A binder for this site on the auxin-binding protein from Pseudomonadota must cover a largely β-strand surface on which exposed methionines lie among histidines, charged side chains and free backbone groups. The chemical problem is to bury the nonpolar patch without leaving its polar neighbours unpaired. All structures and binding outcomes described here came from computational prediction, and none was measured.

Target sequence: MNSENMTVDVSPEQKSTWGNFVVRLDHGTDTLPLNKMHKCTIEIVDKEGNPVDGAMIMVDGGMPAHGHGLPTVPKVTKNLGSGKYLVEGIKFSMPGMWQLTFHIHVNDEKDVVIFNFKV

Starting design, a 70-residue minibinder: DLKRLLKVLAITFDVYEFQKKKGVYKNLTEEEVKQKVLEIFENGIEQMGLTGFSKEFIDELVDEEFKKAN

The starting design presented two helices and their connecting loop to the target, and served as the first running best. Each mutant was made from, and compared with, the running best of the time. In what follows, residues numbered below 50 belong to the binder and those above 50 to the target.

## Asn43Ser

Asn43, in the binder's second helix, lay against target Lys75 and hydrogen-bonded to the backbone of Val76. The serine mutant came out about level in the prediction and was not kept. Ser43 only grazed Ile57, Lys75 and Val76, while Asn27 gained a hydrogen bond to His68. A small polar residue appeared tolerable here even without the bond to Val76.

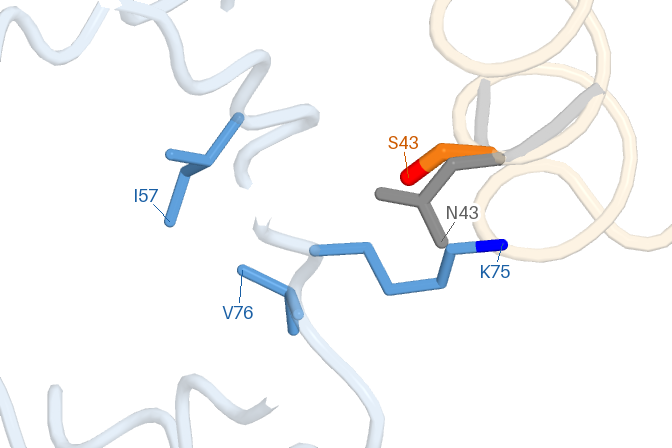
Asn43Ser near Ile57, Lys75 and Val76, with the old side chain in gray, the new one in orange and target residues in blue. Throughout, dashed lines are the polar contacts of just the one model drawn; the discussion ignores those that don't recur across predictions.

## Gln47Arg

Gln47, a turn further along, contacted target Met56 and Val76 and hydrogen-bonded to the backbone of Ile57. Arginine was predicted to weaken binding greatly. The mutant could not be placed on the target with confidence, but a longer, charged side chain plausibly could not reproduce the amide's fit against the strand.

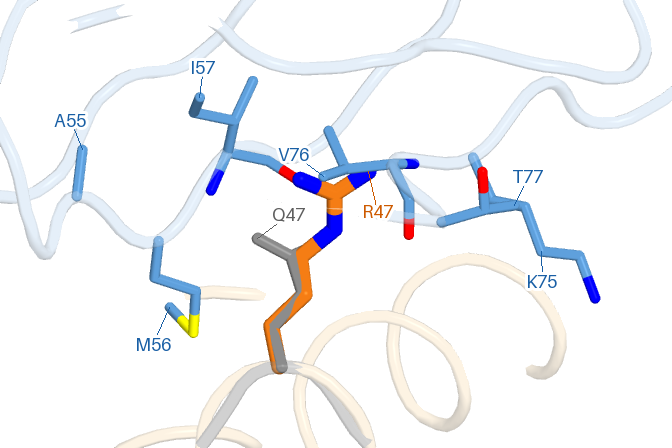
Gln47Arg laid onto the earlier design's pose, near Met56, Ile57 and Val76.

## Asn43Glu

Glutamate replaced the asparagine that met target Lys75 and the Val76 backbone. This mutant was far inferior by the score. Glu43 rested on Met58 and Lys75 without forming a salt bridge, and the binder shifted, separating Ile11 from Met58 and Lys36 from Leu70 and Val73. The carboxylate, which cannot donate a hydrogen bond, may have been too long and too charged for the space.

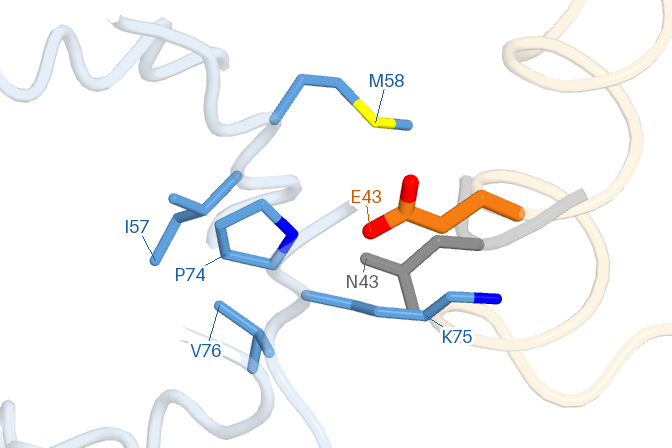
Asn43Glu with target Met58, Lys75 and Val76.

## Val15Pro+Asn27Asp

Val15, in the first helix, sat on target Met58 and His103, and Asn27, in the loop, hydrogen-bonded to the Gly67 backbone. The double mutant was predicted to bind much worse and yielded no reliable complex. Proline probably disrupted the helix, although its effect could not be separated from that of the aspartate.

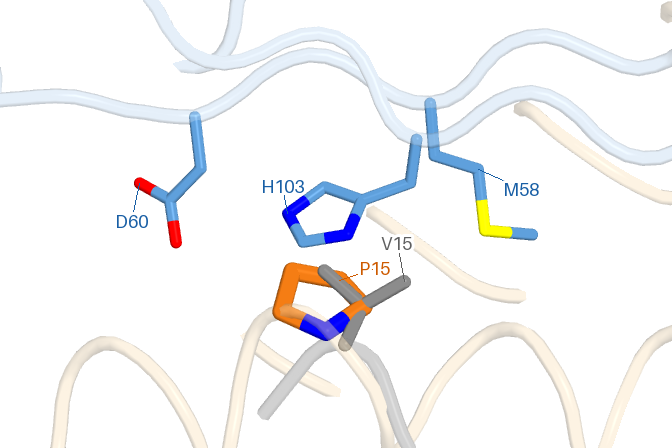
Val15Pro with target Met58, Asp60 and His103.

## Val24Ala

The loop residue Val24 made a backbone-to-backbone hydrogen bond with target Gly69. Alanine left predicted binding essentially unchanged, and the starting design remained the running best. The bond persisted, as suits an interaction that needs no side chain. Elsewhere Gln19 gained bonds to Asp60 and Gly61 and Glu46 paired with Lys75, while Asn43 released Val76.

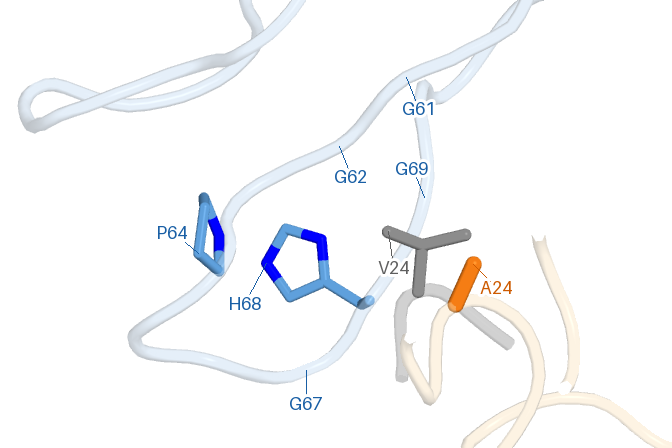
Val24Ala beside target Gly67, His68 and Gly69.

## Gln47Gly

This change removed the side chain that lay on target Met56 and Val76 and bonded to Ile57. The mutant fell far behind in the prediction. Gly47 made no lasting contact, and Asn43 lost its bond to Val76. Together with the arginine result, this suggested that glutamine's particular reach and amide mattered, though glycine may also have loosened the helix.

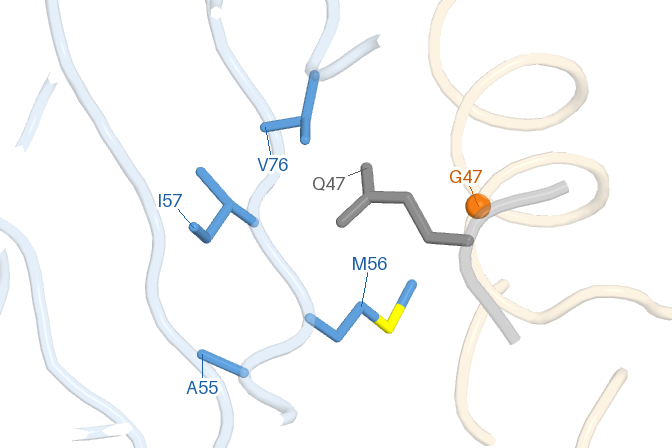
Gln47Gly with target Met56, Ile57 and Val76.

## Gln19Arg+Glu39Phe

Gln19, in the first helix, touched target Asp60 and Thr101 and hydrogen-bonded to His103; Glu39, in the second, touched Val73. The pair of changes was expected to hurt binding. Arg19 formed a salt bridge with Asp60 and a bond to the Val59 backbone, and Phe39 covered Val73 and Lys75. However, the binder moved, losing the Ile11 contact with Met58 and the Lys36 contacts with Leu70 and Val73, which may have outweighed those gains.

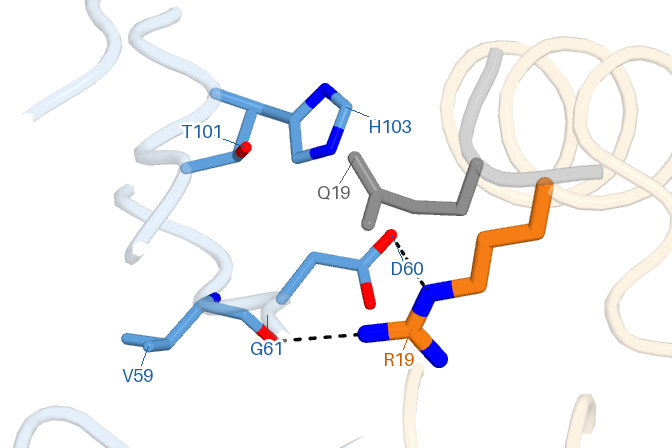
Gln19Arg with target Val59, Asp60, Thr101 and His103.

## Glu39Gln+Ile40Leu

These neighbours in the second helix rested on target Val73 and Met58, respectively. The mutant was roughly equal by the score and was not carried forward. Gln39 stayed on Val73, and Leu40 reached both Met58 and Val73, although Asn43 and Gln47 lost interactions with Val76. The conservative pair seemingly preserved enough of the nonpolar packing.

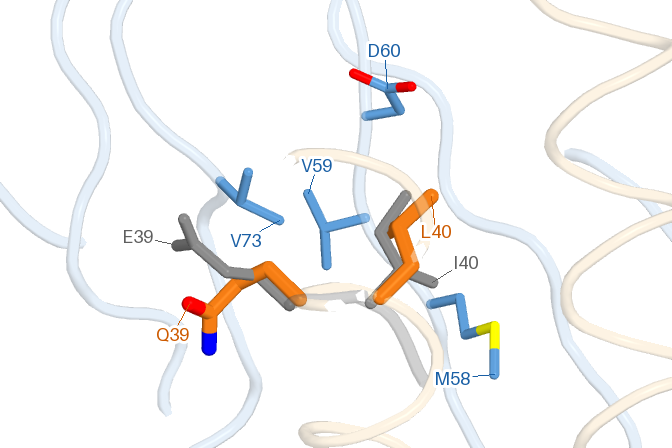
Glu39Gln+Ile40Leu with target Met58 and Val73.

## Gln19Arg

Here arginine alone replaced the glutamine that met target Asp60, Thr101 and His103. It was predicted to bind far worse than the running best. Arg19 again engaged Asp60 and the Val59 backbone, and the binder again shifted, with the same Ile11 and Lys36 losses. The salt bridge thus appeared to come at the cost of the overall fit, a penalty that Glu39Phe had apparently softened.

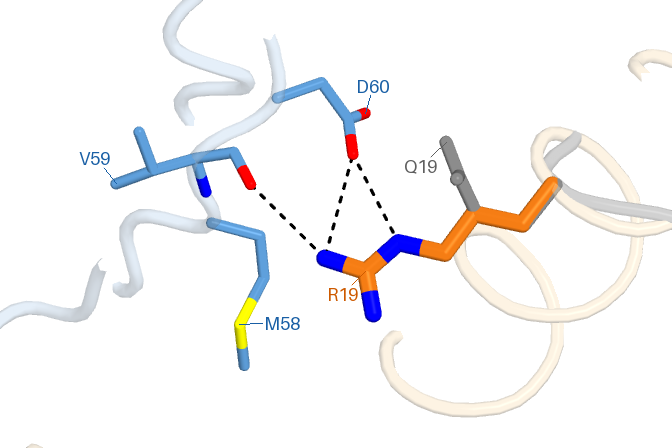
Gln19Arg near Met58, Val59 and Asp60, with the old binder laid onto the new pose.

## Val8Leu

Val8, early in the first helix, lay against target Met56. Leucine proved far inferior by the score. Leu8 touched both Met56 and Met58, and new contacts appeared elsewhere, while Lys36 left Val73 and Asn43 lost its bond to Val76. The contacts did not clearly explain so large a drop; crowding by the larger side chain was one possibility.

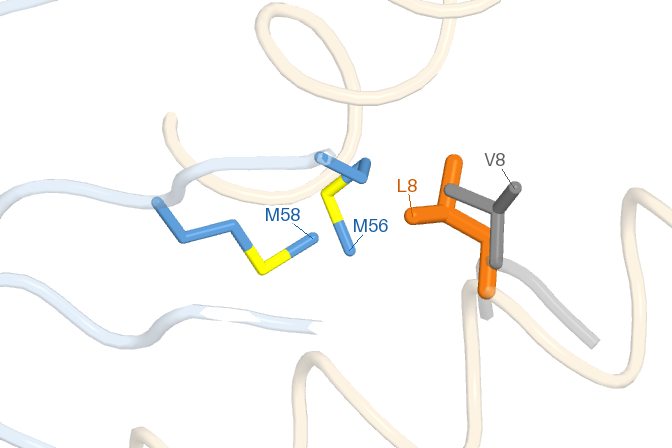
Val8Leu with target Met56 and Met58.

## Val15Phe+Asn27Lys

Val15 contacted target Met58 and His103, and Asn27 bonded to the Gly67 backbone. This mutant came out ahead in the prediction and became the running best, with both changes carried forward. Phe15 lay on the same two residues, whereas Lys27 had no stable partner. The binder repositioned, with Lys22 forming a salt bridge to Asp60 and Lys7 bonding to the Asn107 backbone, while Gln19 left Asp60. An aromatic ring could suit both a methionine and a histidine, but this mutant alone could not apportion the credit.

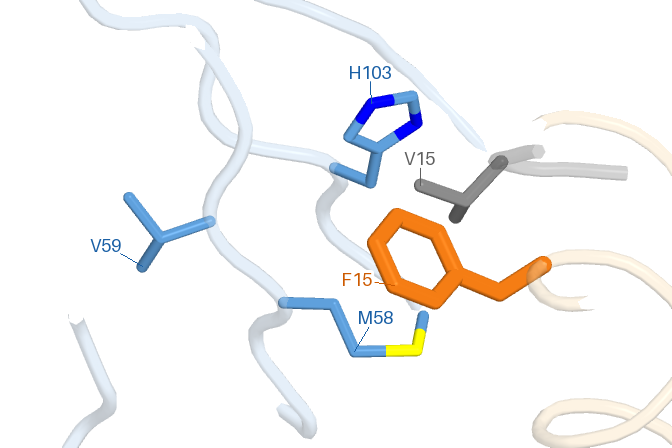
Val15Phe with target Met58, Val59 and His103.

## Phe18Ile

In the running best, Phe18 rested on target His103, one helical turn from Phe15. Isoleucine was predicted to strengthen binding, and this mutant became the running best. Ile18 kept the His103 contact, and Gln19 now lay against Asp60 and hydrogen-bonded to it. With a ring already at position 15, a smaller neighbour may have let the helix settle more closely.

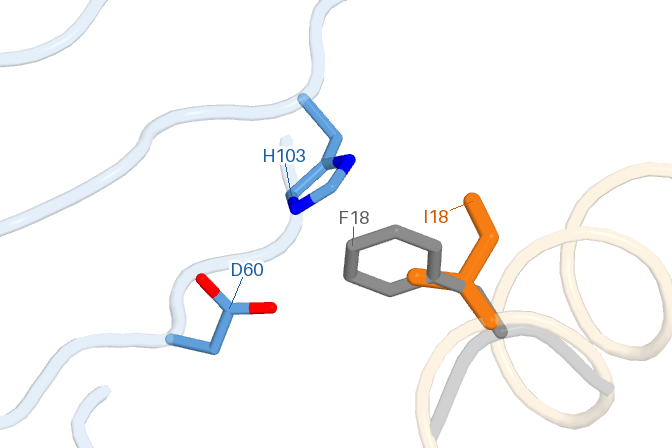
Phe18Ile with target Asp60 and His103.

## Phe15Met+Lys22Tyr

Phe15 covered target Met58 and His103, and Lys22 supplied the salt bridge to Asp60. Changing both was expected to hurt binding severely. Met15 spread over Met58, Val59, Asp60, Thr101 and His103, and Tyr22 turned to Ile114. The pose shifted, drawing Ile18 off His103 and costing Asn43 and Gln47 their interactions with Val76. Loss of the ring, the charge pair or both could have been responsible.

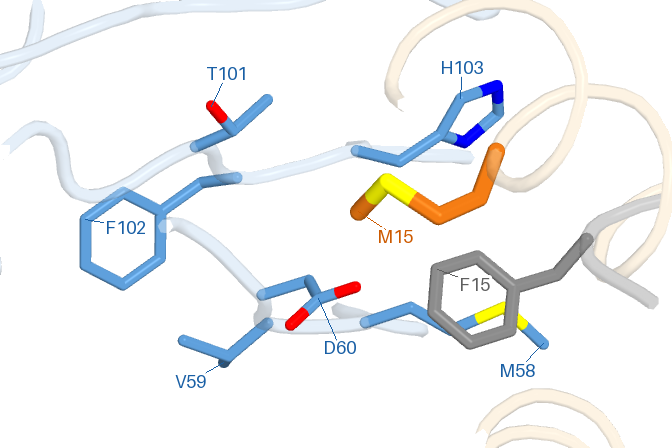
Phe15Met with target Met58, Asp60, Thr101 and His103.

## Asn43Ala

Asn43 still touched target Lys75 and bonded to the Val76 backbone in the running best. The alanine mutant was predicted to bind much worse. Ala43 scarcely reached Lys75, and Gln47 lost its packing on Met56. Since serine had been tolerated, a small polar group may be what mattered, although that comparison had been made in the starting design.

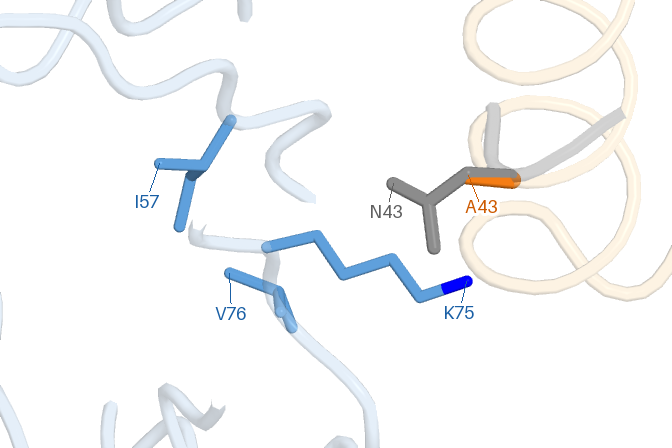
Asn43Ala with target Ile57, Lys75 and Val76.

## Met48Phe

Met48, in the second helix, lay against target Met56. The phenylalanine mutant was inferior by the score. Phe48 retained Met56 and extended to Gly54 and Ala55, with no contacts lost elsewhere, so the contacts did not account for the decline. A flexible side chain may simply have conformed to Met56 better than a rigid ring.

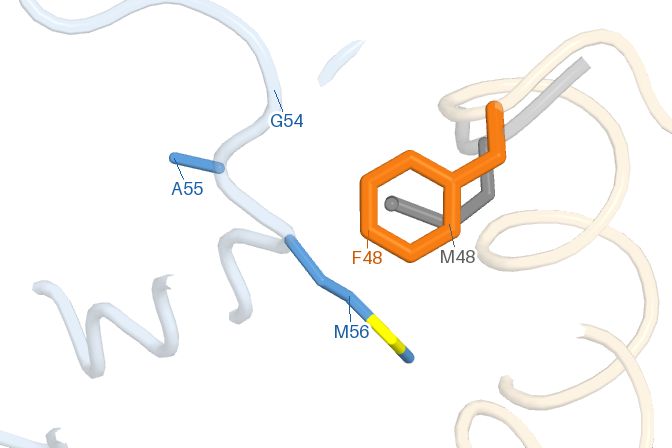
Met48Phe with target Gly54, Ala55 and Met56.

## Phe15Val

This change restored valine at the position over target Met58 and His103, with Ile18 and Lys27 retained. The mutant came out far behind in the prediction. Val15 touched the same two residues, but the binder moved, breaking the Lys22 salt bridge to Asp60 and the Asn43 bond to Val76. This isolated a contribution from Phe15, whose bulk probably set the pose, at least alongside Ile18.

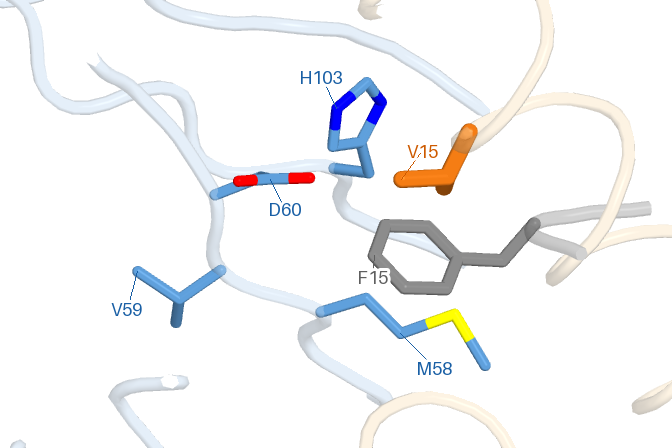
Phe15Val with target Met58, Asp60 and His103.

## Asn43Met

Methionine replaced the amide that faced target Lys75 and the Val76 backbone. It was predicted to weaken binding sharply. Met43 kept only the Lys75 contact, while Gln19, Ile40 and Gln47 lost packing on Asp60, Met58 and Met56, respectively. Across the variants at this position, the likeliest requirement was a short, uncharged, polar side chain.

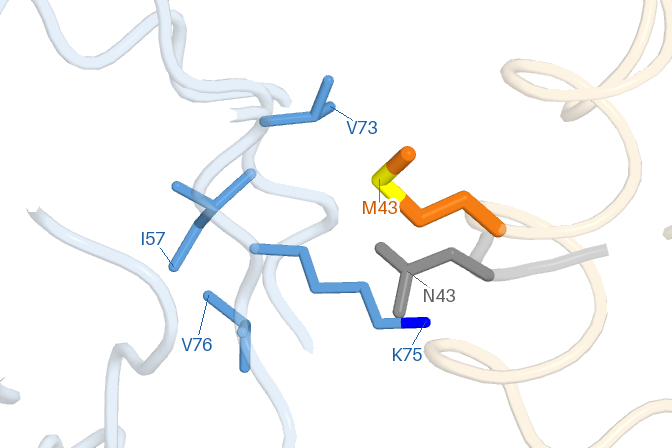
Asn43Met with target Val73, Lys75 and Val76.

## Gln19Asp

Gln19 lay against target Asp60 and hydrogen-bonded to it. The aspartate mutant was far inferior by the score. Asp19 placed one negative charge close to another, and Ile40 came off Met58. Repulsion in place of a hydrogen bond was the probable cause.

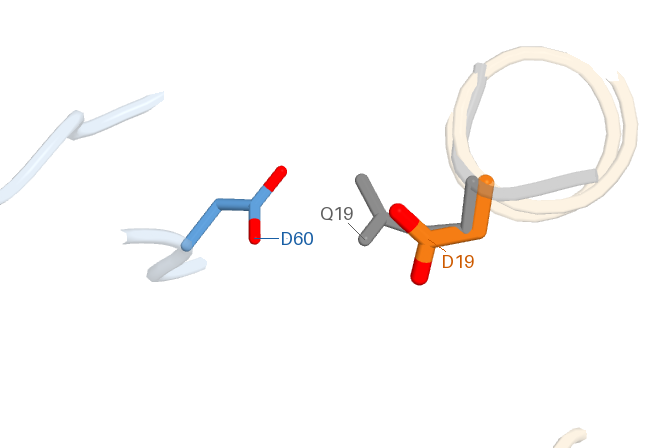
Gln19Asp with target Asp60.

## Gln19Tyr

Tyrosine replaced the same glutamine, the hydrogen-bonding partner of target Asp60. This change was expected to hurt binding greatly. Tyr19 touched Asp60 without bonding to it, Ile11 lost Met58, and Ile18 lost His103. As with arginine, a larger side chain seemed to displace the first helix.

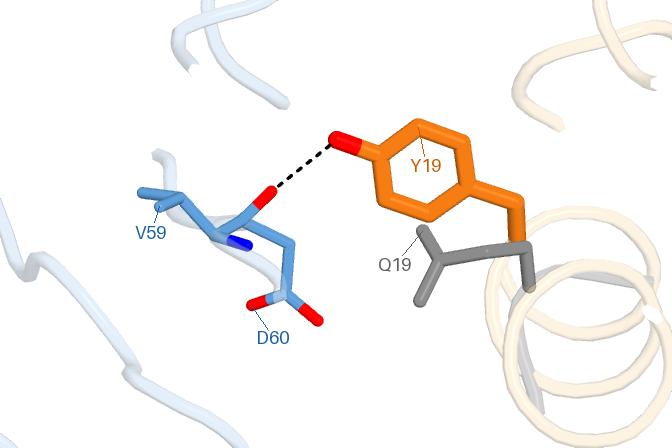
Gln19Tyr with target Val59 and Asp60.

## Final design and site preferences

The best design overall was Val15Phe+Phe18Ile+Asn27Lys. It was predicted to bind far better than the starting design, and its interface was modelled with confidence.

Final sequence: DLKRLLKVLAITFDFYEIQKKKGVYKKLTEEEVKQKVLEIFENGIEQMGLTGFSKEFIDELVDEEFKKAN

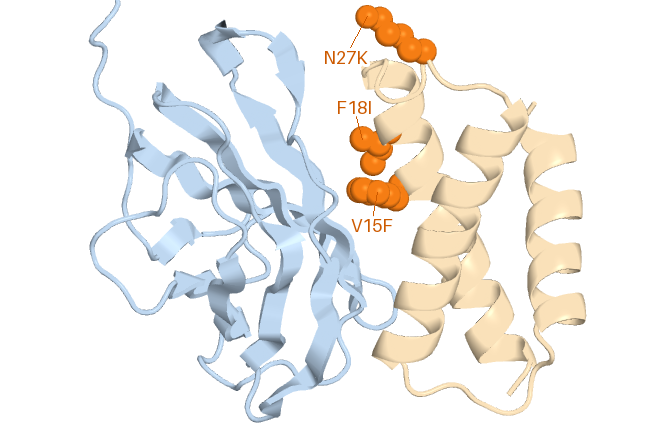
The final complex, with the target in pale blue, the binder in pale orange and side chains that differ from the start as orange spheres.

The predictions favored a closely fitted nonpolar core, with binder Val8, Ile11 and Met48 on target Met56, and Ile11, Phe15 and Ile40 on Met58. Over His103 they favored an aromatic ring at position 15 paired with the smaller isoleucine at 18. Around this core they favored neutral polar side chains of suitable length: Gln19 for Asp60, Gln47 for the Ile57 backbone, and Asn43 for the Val76 backbone. Lys22 and Lys7 paired with Asp60 and Asp108, although neither was tested alone, and the loop made no steady contact in the final model.

The predictions disfavored extra bulk at positions 8 and 48; charged or aromatic residues at 19; long, acidic or nonpolar residues at 43; arginine or glycine at 47; and probably proline within the first helix. Added contacts, even a salt bridge, tended to bring no predicted benefit when they disturbed the packing on the two methionines.